An arginine on one of the target's strands is the hub of this site: the starting nanobody meets it with a salt bridge, hydrogen bonds and a packed aromatic ring. The target is a TFIIS-type domain-containing protein from Micrococcales. All structures and binding changes here are computed predictions, and none is confirmed by measurement.

Target sequence: MGSLSQAGSGHAPGTEECEVCGSARLTRLHLALADGTDVTFVSCHECEHRAWFPLDGDGTSLSRDEVVRRSSRG

Starting nanobody: QVQLQESGGGLVQAGGSLRLSCAASGNTSNIIEEGWYRQAPGKERELVASIFINGDTYYADSVKGRFTISRDNAKNTVYLQMNSLKPEDTAVYYCAAEDLAGRRLGGYRGGSFDYWGQGTQVTVSS

This is the structural model for those sequences.
């Protein structure tokens, strides 16, 4: 499997399992941050970890500070 | 800032029903997930149900089929309808919300929602 299409229904790399506990019990939500960055928001139902993954990223979640900066203004 | 206020708790007989309400106020435009947690004496807090801004929901296995989470956007209020209640459902129930901006206010590091209510007691007698 090569790079997946960006398709609006696709999920960002790194969101198949919780990055903290490895659980597949996740809800994934496609969002756009205020600066236009498309992310998959992940909410883990096992350990309650929440994270944001850029759709065009490498599977690394954004830090909380980065999410705040990209959400505050354009 | 967001403030959350729970209501609807109380004492009910086993097999009965209650509806909890969580009214949100303040700057609520960035809330992306709201949920209900519960904590019984001597136990860890557990997620009971969540609702996301796109309408998706999640339920813990222990409450599936008995509890329903819903949202009234005009009132900025999330409800937890609890049917077929059991003594095991006895706990303090907390409303919580995750904000897109991600700032924490007095909460736990990692795994915690950004905003929490003060809790409402639900007691189910046998």
């Amino acid at each position: 499997m090569g790079s997946l299409s960006q398709a609006g229904s696709g999920h960002a790399p790194g969101t198949e399992e919780c990055e903290v506990c490895g659980s597949a019990r996740l809800t994934r939500l496609h969002l756009a941050l205020a600066d236009g960055t498309d992310v998959t928001f992940v909410s883990c139902h096992e350990c309650e970890h929440r994270a944001w993954f850029p759709l065009d990223g490498d599977g690394t979640s954004l830090s909380r500070d980065e999410v705040v900066r990209r959400s505050s203004r354009g | 800032q967001v403030q959350l206020q729970e209501s609807g708790g109380g004492l009910v007989q086993a097999g009965g029903s209650l509806r909890l309400s969580c009214a949100a106020s303040g700057n609520t435009s960035n809330i992306i997930e709201e949920g209900w947690y519960r904590q019984a004496p001597g136990k860890e807090r557990e997620l009971v149900a969540s609702i996301f801004i796109n309408g998706d929901t999640y339920y813990a296995d222990s409450v599936k089929g008995r509890f329903t989470i819903s949202r009234d956007n005009a009132k900025n209020t999330v409800y937890l309808q609890m049917n077929s209640l059991k003594p095991e459902d006895t706990a303090v129930y907390y409303c919580a919300a995750e904000d897109l901006a991600g700032r924490r206010l007095g909460g736990y590091r990692g795994g915690s929602f950004d905003y929490w209510g003060q809790g409402t007691q639900v007691t189910v007698s046998s």

Residues are numbered sequentially along each chain, without an antibody scheme. The arginine is the target's Arg50, and its salt-bridge partner is Glu33 in the binder's CDR1 loop. The binder's CDR2 covers target Thr27, Leu29, Phe41, Ser43 and His45, while CDR3 reaches as far as the target's helical Val68.

## Phe52→Tyr/Leu100→Pro/Tyr108→Arg

Binder Phe52, in CDR2, rests against target Thr27, Phe41, Ser43 and His45. In CDR3, Leu100 touches target Leu31, and Tyr108 has no lasting contact. Does Phe52→Tyr/Leu100→Pro/Tyr108→Arg weaken binding? No, predicted binding strengthens, and this design becomes the running best.

Tyr52 leaves target His45 but adds a hydrogen bond to Ser43, Pro100 settles on target Leu33 and Trp52, and Arg108 stays free. Binder Glu98 and Arg104 also reach target Trp52 and Arg64, respectively. The added hydroxyl and a stiffer CDR3 may both help, though their effects cannot be separated.

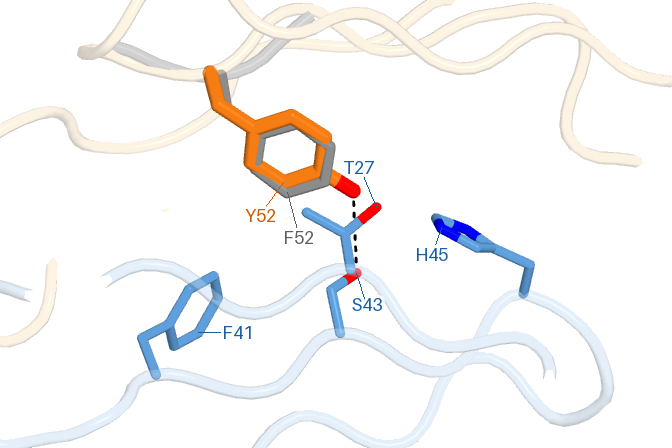
Phe52→Tyr, with the old side chain gray, the new one orange, and target Thr27, Phe41, Ser43 and His45 blue. Only one of the repeated predictions is pictured each time, with dashes for its possible hydrogen bonds; a bond that most other predictions lack is treated as absent in the text.

## Tyr58→Asn/Gly107→Asn

Binder Tyr58, in CDR2, hydrogen-bonds to target Arg25 and leans on His45, while Gly107 in CDR3 has no regular partner. Which way does Tyr58→Asn/Gly107→Asn move binding? Steeply downward, by prediction, so neither mutation is kept.

The design has no reliable pose, so contacts cannot show which mutation is responsible.

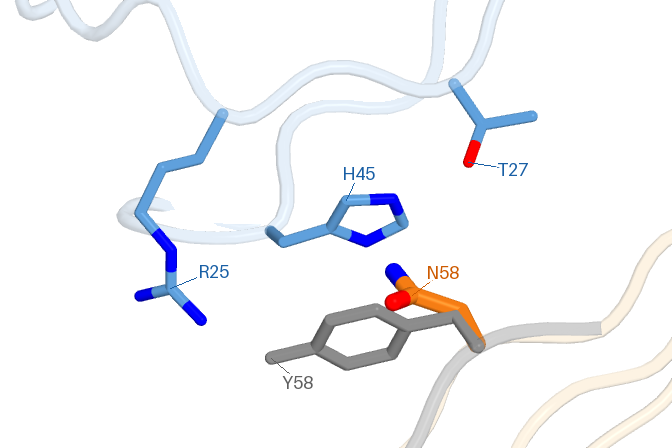
Tyr58→Asn laid onto the earlier design's pose, beside target Arg25, Thr27 and His45.

## Glu98→Leu/Arg109→Gly

In the binder's CDR3, Glu98 lies against target Phe41 and Trp52, and Arg109 has no stable contact. With Glu98→Leu/Arg109→Gly, does binding drop? No, it is predicted to climb sharply, giving a new running best.

Leu98 touches the same rings, and Gly109 remains unengaged. Leucine probably suits this aromatic patch because it avoids the cost of burying a charge, although Gly109 may contribute. The gain comes despite lost hydrogen bonds from binder Tyr37 to target Arg50 and from binder Tyr58 to target Arg25.

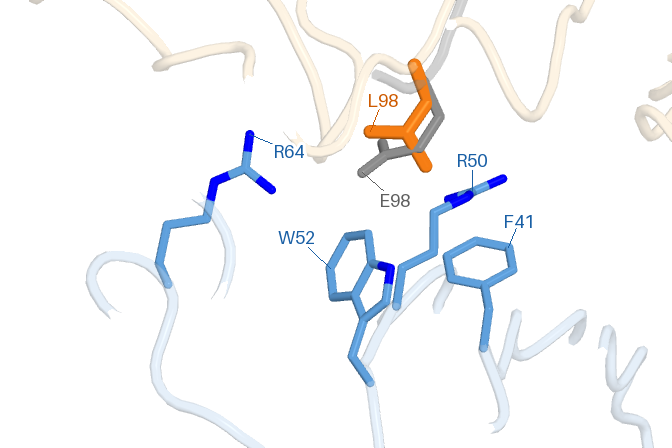
Glu98→Leu among target Phe41, Arg50, Trp52 and Arg64.

## Tyr58→Asn/Leu98→His/Pro100→Val

Binder Tyr58 touches target His45, Leu98 sits on target Phe41 and Trp52, and Pro100 shares that tryptophan. What does Tyr58→Asn/Leu98→His/Pro100→Val do to the complex? It greatly weakens the modelled binding, and the design is dropped.

No convincing arrangement emerges. A polar histidine may fit the aromatic patch poorly, but the other mutations could share the blame.

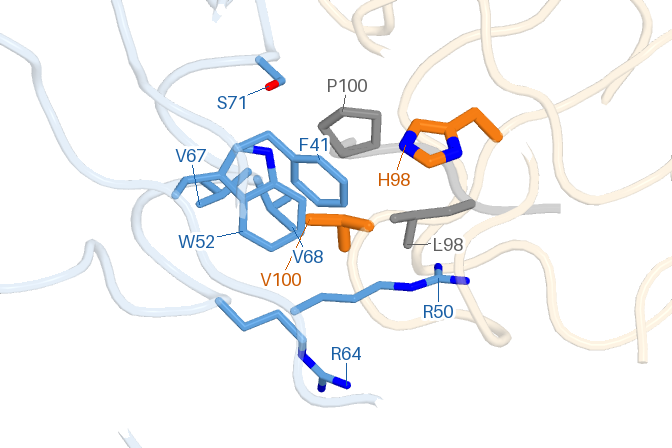
Leu98→His/Pro100→Val near target Phe41, Arg50, Trp52 and Arg64.

## Glu33→Asp/Tyr52→His

Binder Glu33 pairs with target Arg50, while Tyr52 covers target Thr27 and Phe41 and hydrogen-bonds to Ser43. Is Glu33→Asp/Tyr52→His neutral for binding? No, it is computed to be highly detrimental, and the running best stands.

The pose becomes uncertain. Aspartate keeps the charge and histidine keeps a ring, but both are shorter and may fail to reach their partners.

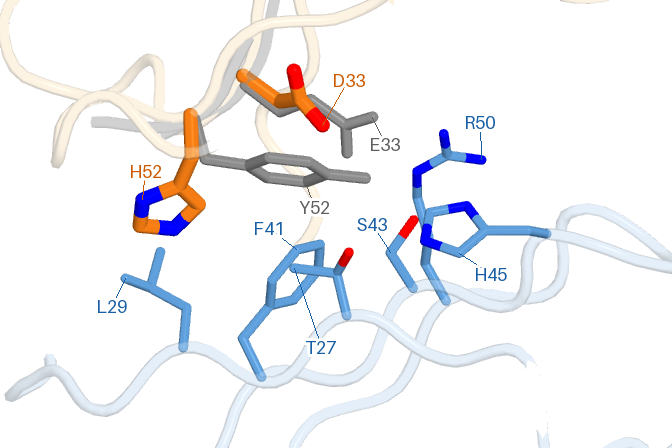
Glu33→Asp/Tyr52→His laid onto the earlier pose, with target Thr27, Phe41, Ser43 and Arg50.

## Asn54→Asp/Leu98→Met

Binder Asn54, in CDR2, touches target Leu29, and Leu98 meets target Phe41 and Trp52. Does Asn54→Asp/Leu98→Met weaken binding? Yes, severely in the prediction, so it is set aside.

The binder cannot be placed with confidence. A charge beside the target's leucine could be costly, or flexible methionine could fill the aromatic patch less snugly.

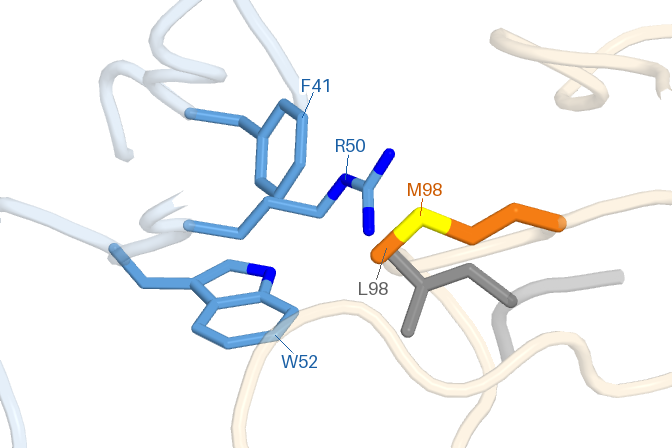
Leu98→Met beside target Phe41, Arg50 and Trp52.

## Tyr58→Leu/Leu98→Trp/Pro100→Glu

Binder Tyr58 leans on target His45, while Leu98 and Pro100 together cover the target's Phe41 and Trp52. In which direction does Tyr58→Leu/Leu98→Trp/Pro100→Glu send binding? Downward: predicted binding deteriorates badly, and nothing carries forward.

There is no dependable pose to inspect. Tryptophan's bulk and glutamate's charge are both plausible liabilities on this nonpolar surface.

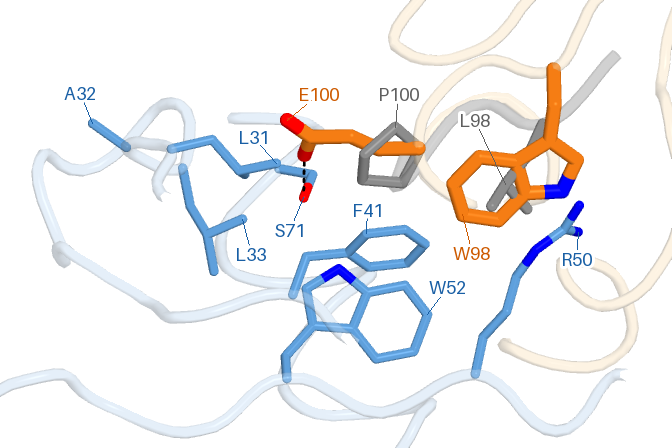
Leu98→Trp/Pro100→Glu near target Leu31, Leu33, Phe41 and Trp52.

## Gly102→Val/Phe113→Met

In the binder's CDR3, the Gly102 backbone hydrogen-bonds to target Arg64, and Phe113 rests on target Arg50. Does binding fall with Gly102→Val/Phe113→Met? No, it is expected to hold about steady, and the running best is unchanged.

Both contacts survive, probably because a backbone bond needs no particular side chain and methionine can also lie along an arginine. Binder Leu98 gains contact with target Arg50, while binder Tyr37 loses a hydrogen bond to target Glu48.

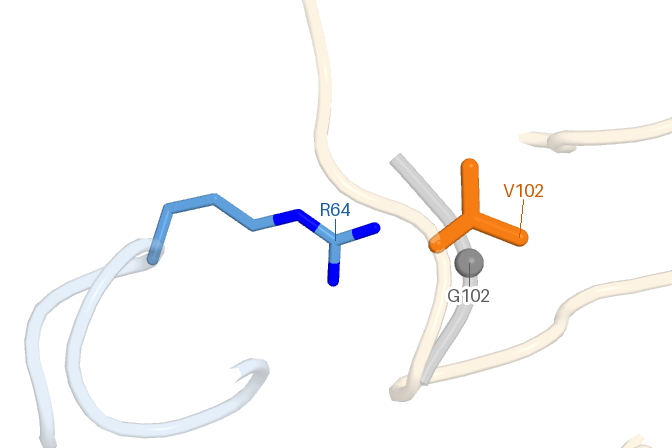
Gly102→Val next to target Arg64.

## Tyr52→Asn/Asp99→Tyr/Phe113→Tyr

Binder Tyr52 spans target Thr27, Phe41 and Ser43. In CDR3, Asp99 grazes target Arg64, and Phe113 meets target Arg50. What does Tyr52→Asn/Asp99→Tyr/Phe113→Tyr do to the strength of the complex? It lowers the predicted strength greatly, and the design is discarded.

No clear binding mode remains. Losing the broad ring at binder position 52 is a reasonable suspect, though either new tyrosine could interfere.

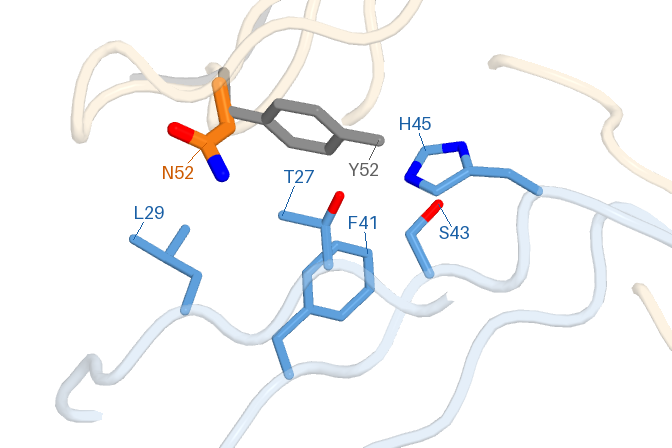
Tyr52→Asn among target Thr27, Leu29, Phe41, Ser43 and His45.

## Asn54→Arg/Tyr58→Gln/Gly102→Ser

Binder Asn54 and Tyr58 touch target Leu29 and His45, respectively, and the Gly102 backbone bonds to target Arg64. Is Asn54→Arg/Tyr58→Gln/Gly102→Ser a neutral change? No, it is predicted to be detrimental and is not adopted.

Arg54 and Gln58 preserve the packing, and Arg54 adds a hydrogen bond to the backbone of target His30. Ser102, however, only brushes target Arg64 and Val68. The lost backbone bond may outweigh the new one, but valine keeps that bond, so size alone is an unlikely explanation.

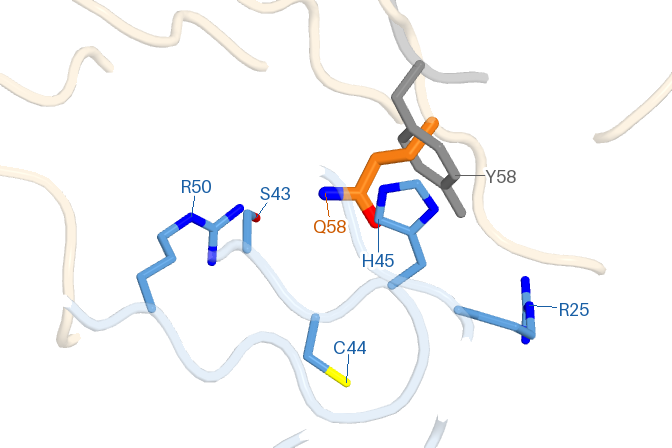
Tyr58→Gln near target Arg25, Ser43, His45 and Arg50.

## Tyr58→Val/Pro100→Thr/Asp114→Phe

Binder Tyr58 meets target His45, Pro100 meets target Trp52, and Asp114 in CDR3 forms a salt bridge with target Arg64. Does Tyr58→Val/Pro100→Thr/Asp114→Phe weaken binding? No, modelled binding looks about the same, and the running best stays.

The pose shifts. Val58 keeps target His45, Thr100 moves to target Leu31, and Phe114 finds no lasting partner. Binder Ile32 and Leu98 leave target Trp52, but Ile32 gains target Leu29, and binder Asp56 hydrogen-bonds to target Thr27. Gains and losses apparently cancel.

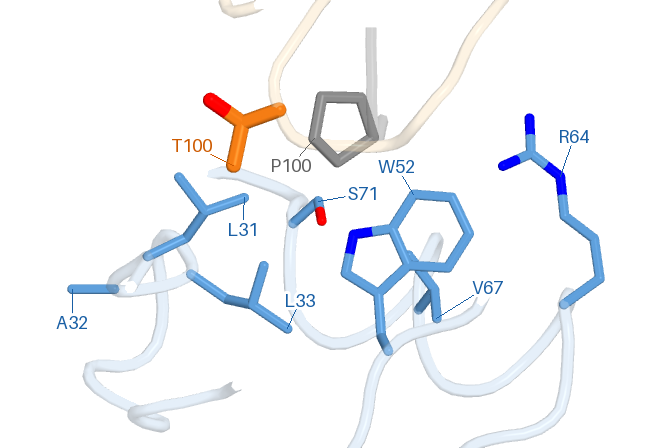
Pro100→Thr near target Leu31, Leu33, Trp52 and Arg64.

## Pro100→Glu/Ala101→Asp

In the binder's CDR3, Pro100 rests on target Trp52 and Ala101 on target Ser71. Which way does binding go with Pro100→Glu/Ala101→Asp? Far downward, according to the prediction, so both mutations are left behind.

Glu100 makes a backbone hydrogen bond to target Trp52, which binder Leu105 now touches too, and Asp101 presses against target Val67, Val68 and Ser71. These added contacts probably cannot repay the cost of stripping water from two carboxylates beside largely nonpolar residues.

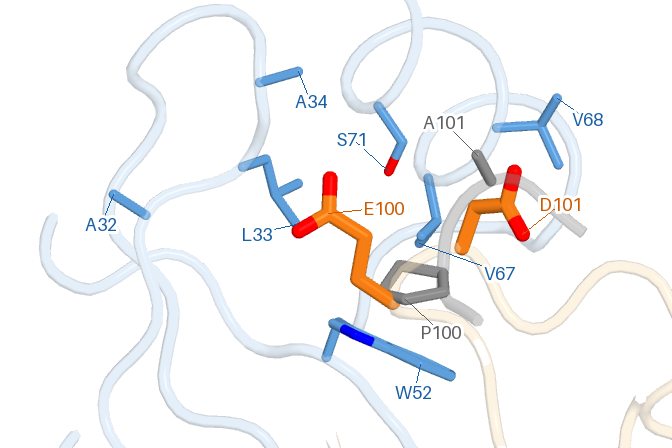
Pro100→Glu/Ala101→Asp with target Trp52, Val67, Val68 and Ser71.

## Ile32→Tyr/Ser50→Tyr/Pro100→Leu

Binder Ile32, in CDR1, nestles among target Leu31, Phe41 and Trp52. Binder Ser50, in CDR2, skims target Arg50, and Pro100 touches target Trp52. Does Ile32→Tyr/Ser50→Tyr/Pro100→Leu make binding drop? Yes, computed binding drops steeply, and the running best remains.

The binder has no trustworthy placement. All the new side chains are larger, which suggests crowding without identifying where.

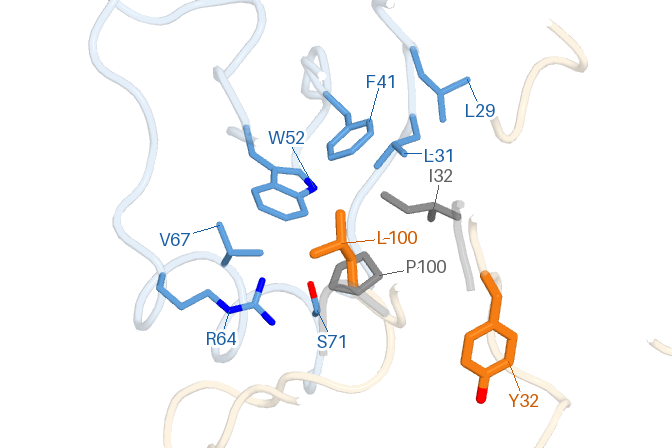
Ile32→Tyr/Pro100→Leu laid onto the earlier pose, with target Leu29, Leu31, Phe41 and Trp52.

## Tyr58→Asn/Asp114→Trp

Binder Tyr58 lies on target His45, and Asp114 pairs with target Arg64. What does Tyr58→Asn/Asp114→Trp do to the complex? It is predicted to strengthen it, and this design becomes the running best.

In a shifted pose, Asn58 still touches target His45, and Trp114 trades the salt bridge for packing against target Arg50, which binder Phe113 vacates. Binder Tyr37 switches its hydrogen bond from target Glu48 to Arg50, binder Leu47 meets target Glu48, and binder Asp56 bonds to target Thr27.

Tryptophan's broad, electron-rich ring often pairs with arginine better than phenylalanine's does, which may explain the gain, though neither mutation is tested alone. Asn58 also appears in two much poorer designs, a reminder that a combined loss need not condemn each mutation.

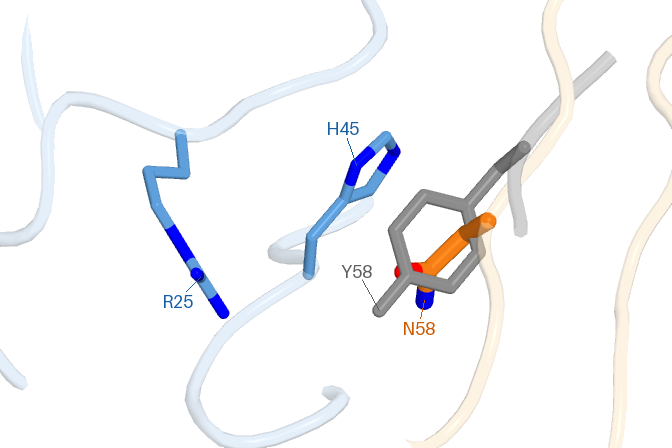
Tyr58→Asn beside target Arg25 and His45.

## Thr28→Tyr/Asn30→Met

Binder Thr28 and Asn30, in CDR1, make no sustained contact with the target. Is Thr28→Tyr/Asn30→Met neutral for binding? No, the predicted harm is large, and the design is rejected.

Neither new side chain engages the target, yet the pose shifts and binder Gly111 loses its backbone hydrogen bond to target Arg64. Contacts at the mutated positions do not explain the loss; an altered loop shape might.

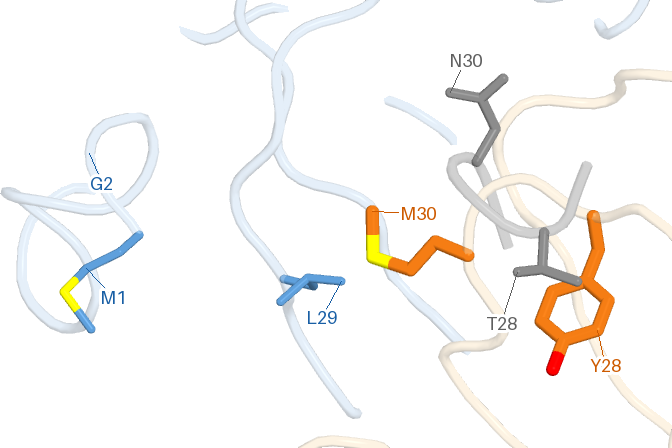
Thr28→Tyr/Asn30→Met with target Met1, Gly2 and Leu29.

## Leu98→Glu/Gly111→Glu

In the binder's CDR3, Leu98 now rests on target Phe41, and the Gly111 backbone bonds to target Arg64. Does Leu98→Glu/Gly111→Glu weaken binding? Yes, by a wide predicted margin, so neither mutation is retained.

No reliable pose is found. Returning a charge to binder position 98 probably undoes the earlier nonpolar fit, and replacing glycine may also strain the loop.

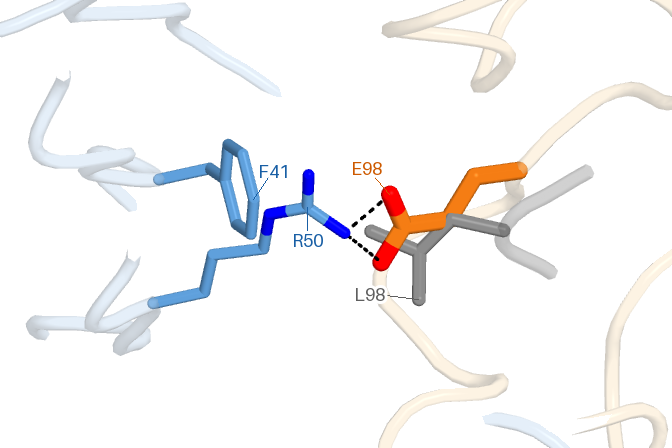
Leu98→Glu beside target Phe41 and Arg50.

## Ile32→Trp/Glu33→Gln

Binder Ile32 fits against target Leu31 and Phe41, and Glu33 holds the salt bridge to target Arg50. In which direction does Ile32→Trp/Glu33→Gln move binding? Sharply downward in the prediction, leaving the running best in place.

The bound arrangement is unresolved. Neutral glutamine cannot form a salt bridge, and tryptophan may be too large for the space; either could account for the decline.

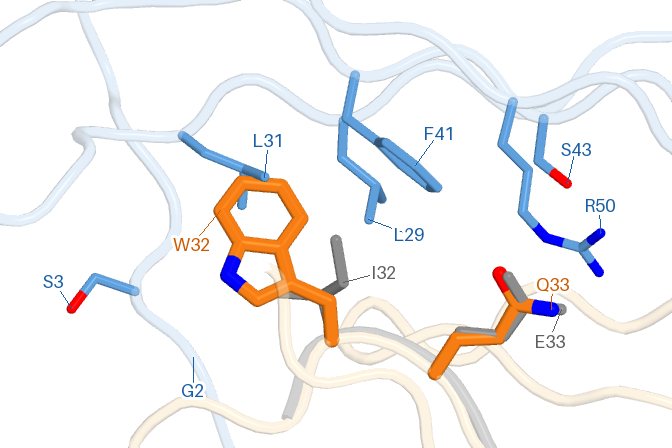
Ile32→Trp/Glu33→Gln laid onto the earlier pose, with target Leu31, Phe41, Ser43 and Arg50.

## Ser29→Asp/Ser112→Asn

Binder Ser29, in CDR1, has no regular target partner, and Ser112, in CDR3, only grazes target Arg64. Does binding drop with Ser29→Asp/Ser112→Asn? No, it is predicted to hold roughly steady, and the running best is kept.

Neither new residue makes a lasting contact, so both probably remain in solvent, where polar side chains cost little.

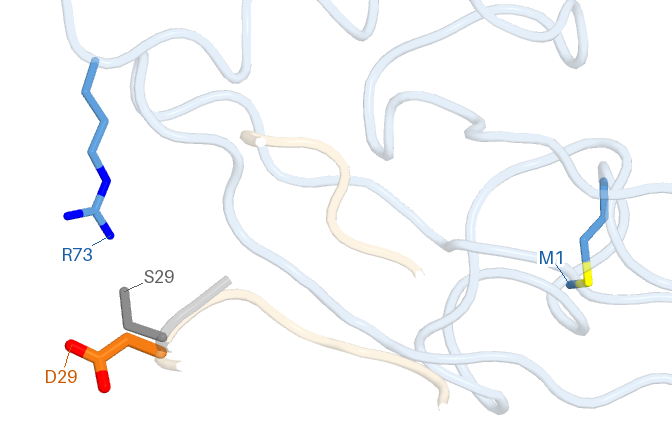
Ser29→Asp with target Met1 and Arg73.

## What the target wants

The best design overall carries Phe52→Tyr/Tyr58→Asn/Glu98→Leu/Leu100→Pro/Tyr108→Arg/Arg109→Gly/Asp114→Trp. It is predicted to bind far better than the starting nanobody, through a confidently modelled interface.

Final sequence: QVQLQESGGGLVQAGGSLRLSCAASGNTSNIIEEGWYRQAPGKERELVASIYINGDTNYADSVKGRFTISRDNAKNTVYLQMNSLKPEDTAVYYCAALDPAGRRLGGRGGGSFWYWGQGTQVTVSS

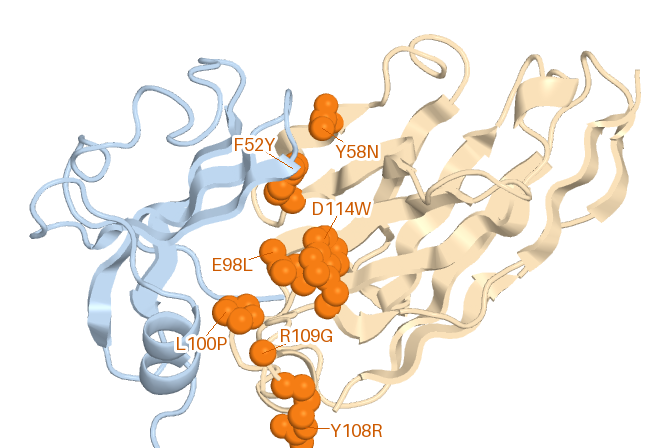
The final complex, with the target pale blue, the binder pale orange, and side chains that differ from the start as orange spheres.

The predictions favor compact nonpolar side chains over the target's Leu31, Phe41 and Trp52, supplied by binder Ile32, Leu98 and Pro100. Every design that replaces Ile32 or Leu98 fares much worse, although always alongside other mutations. Binder position 100 also tolerates threonine in one combination. On the target's helix, binder Ala101, Arg103 and Phe113 add packing, and the Gly111 backbone bonds to target Arg64.

Around target Arg50, the favored arrangement combines a long acidic side chain, a hydroxyl and a large ring: binder Glu33, Tyr37 and Trp114. In CDR2, it is a tyrosine at position 52, able to cover target Thr27 and Phe41 while bonding to Ser43. Binder Ile53 and Asn54 cover target Leu29, Asp56 bonds to target Thr27, and position 58 reaches target His45 with several different side chains.

The predictions argue against acidic residues at binder positions 98, 100 and 101, bulky rings at 32 and 98, and shorter side chains at 33 and 52. They also counsel keeping the charge at binder position 33 and treating 28 and 30 with care, since residues that make no steady contact can still affect the modelled binding.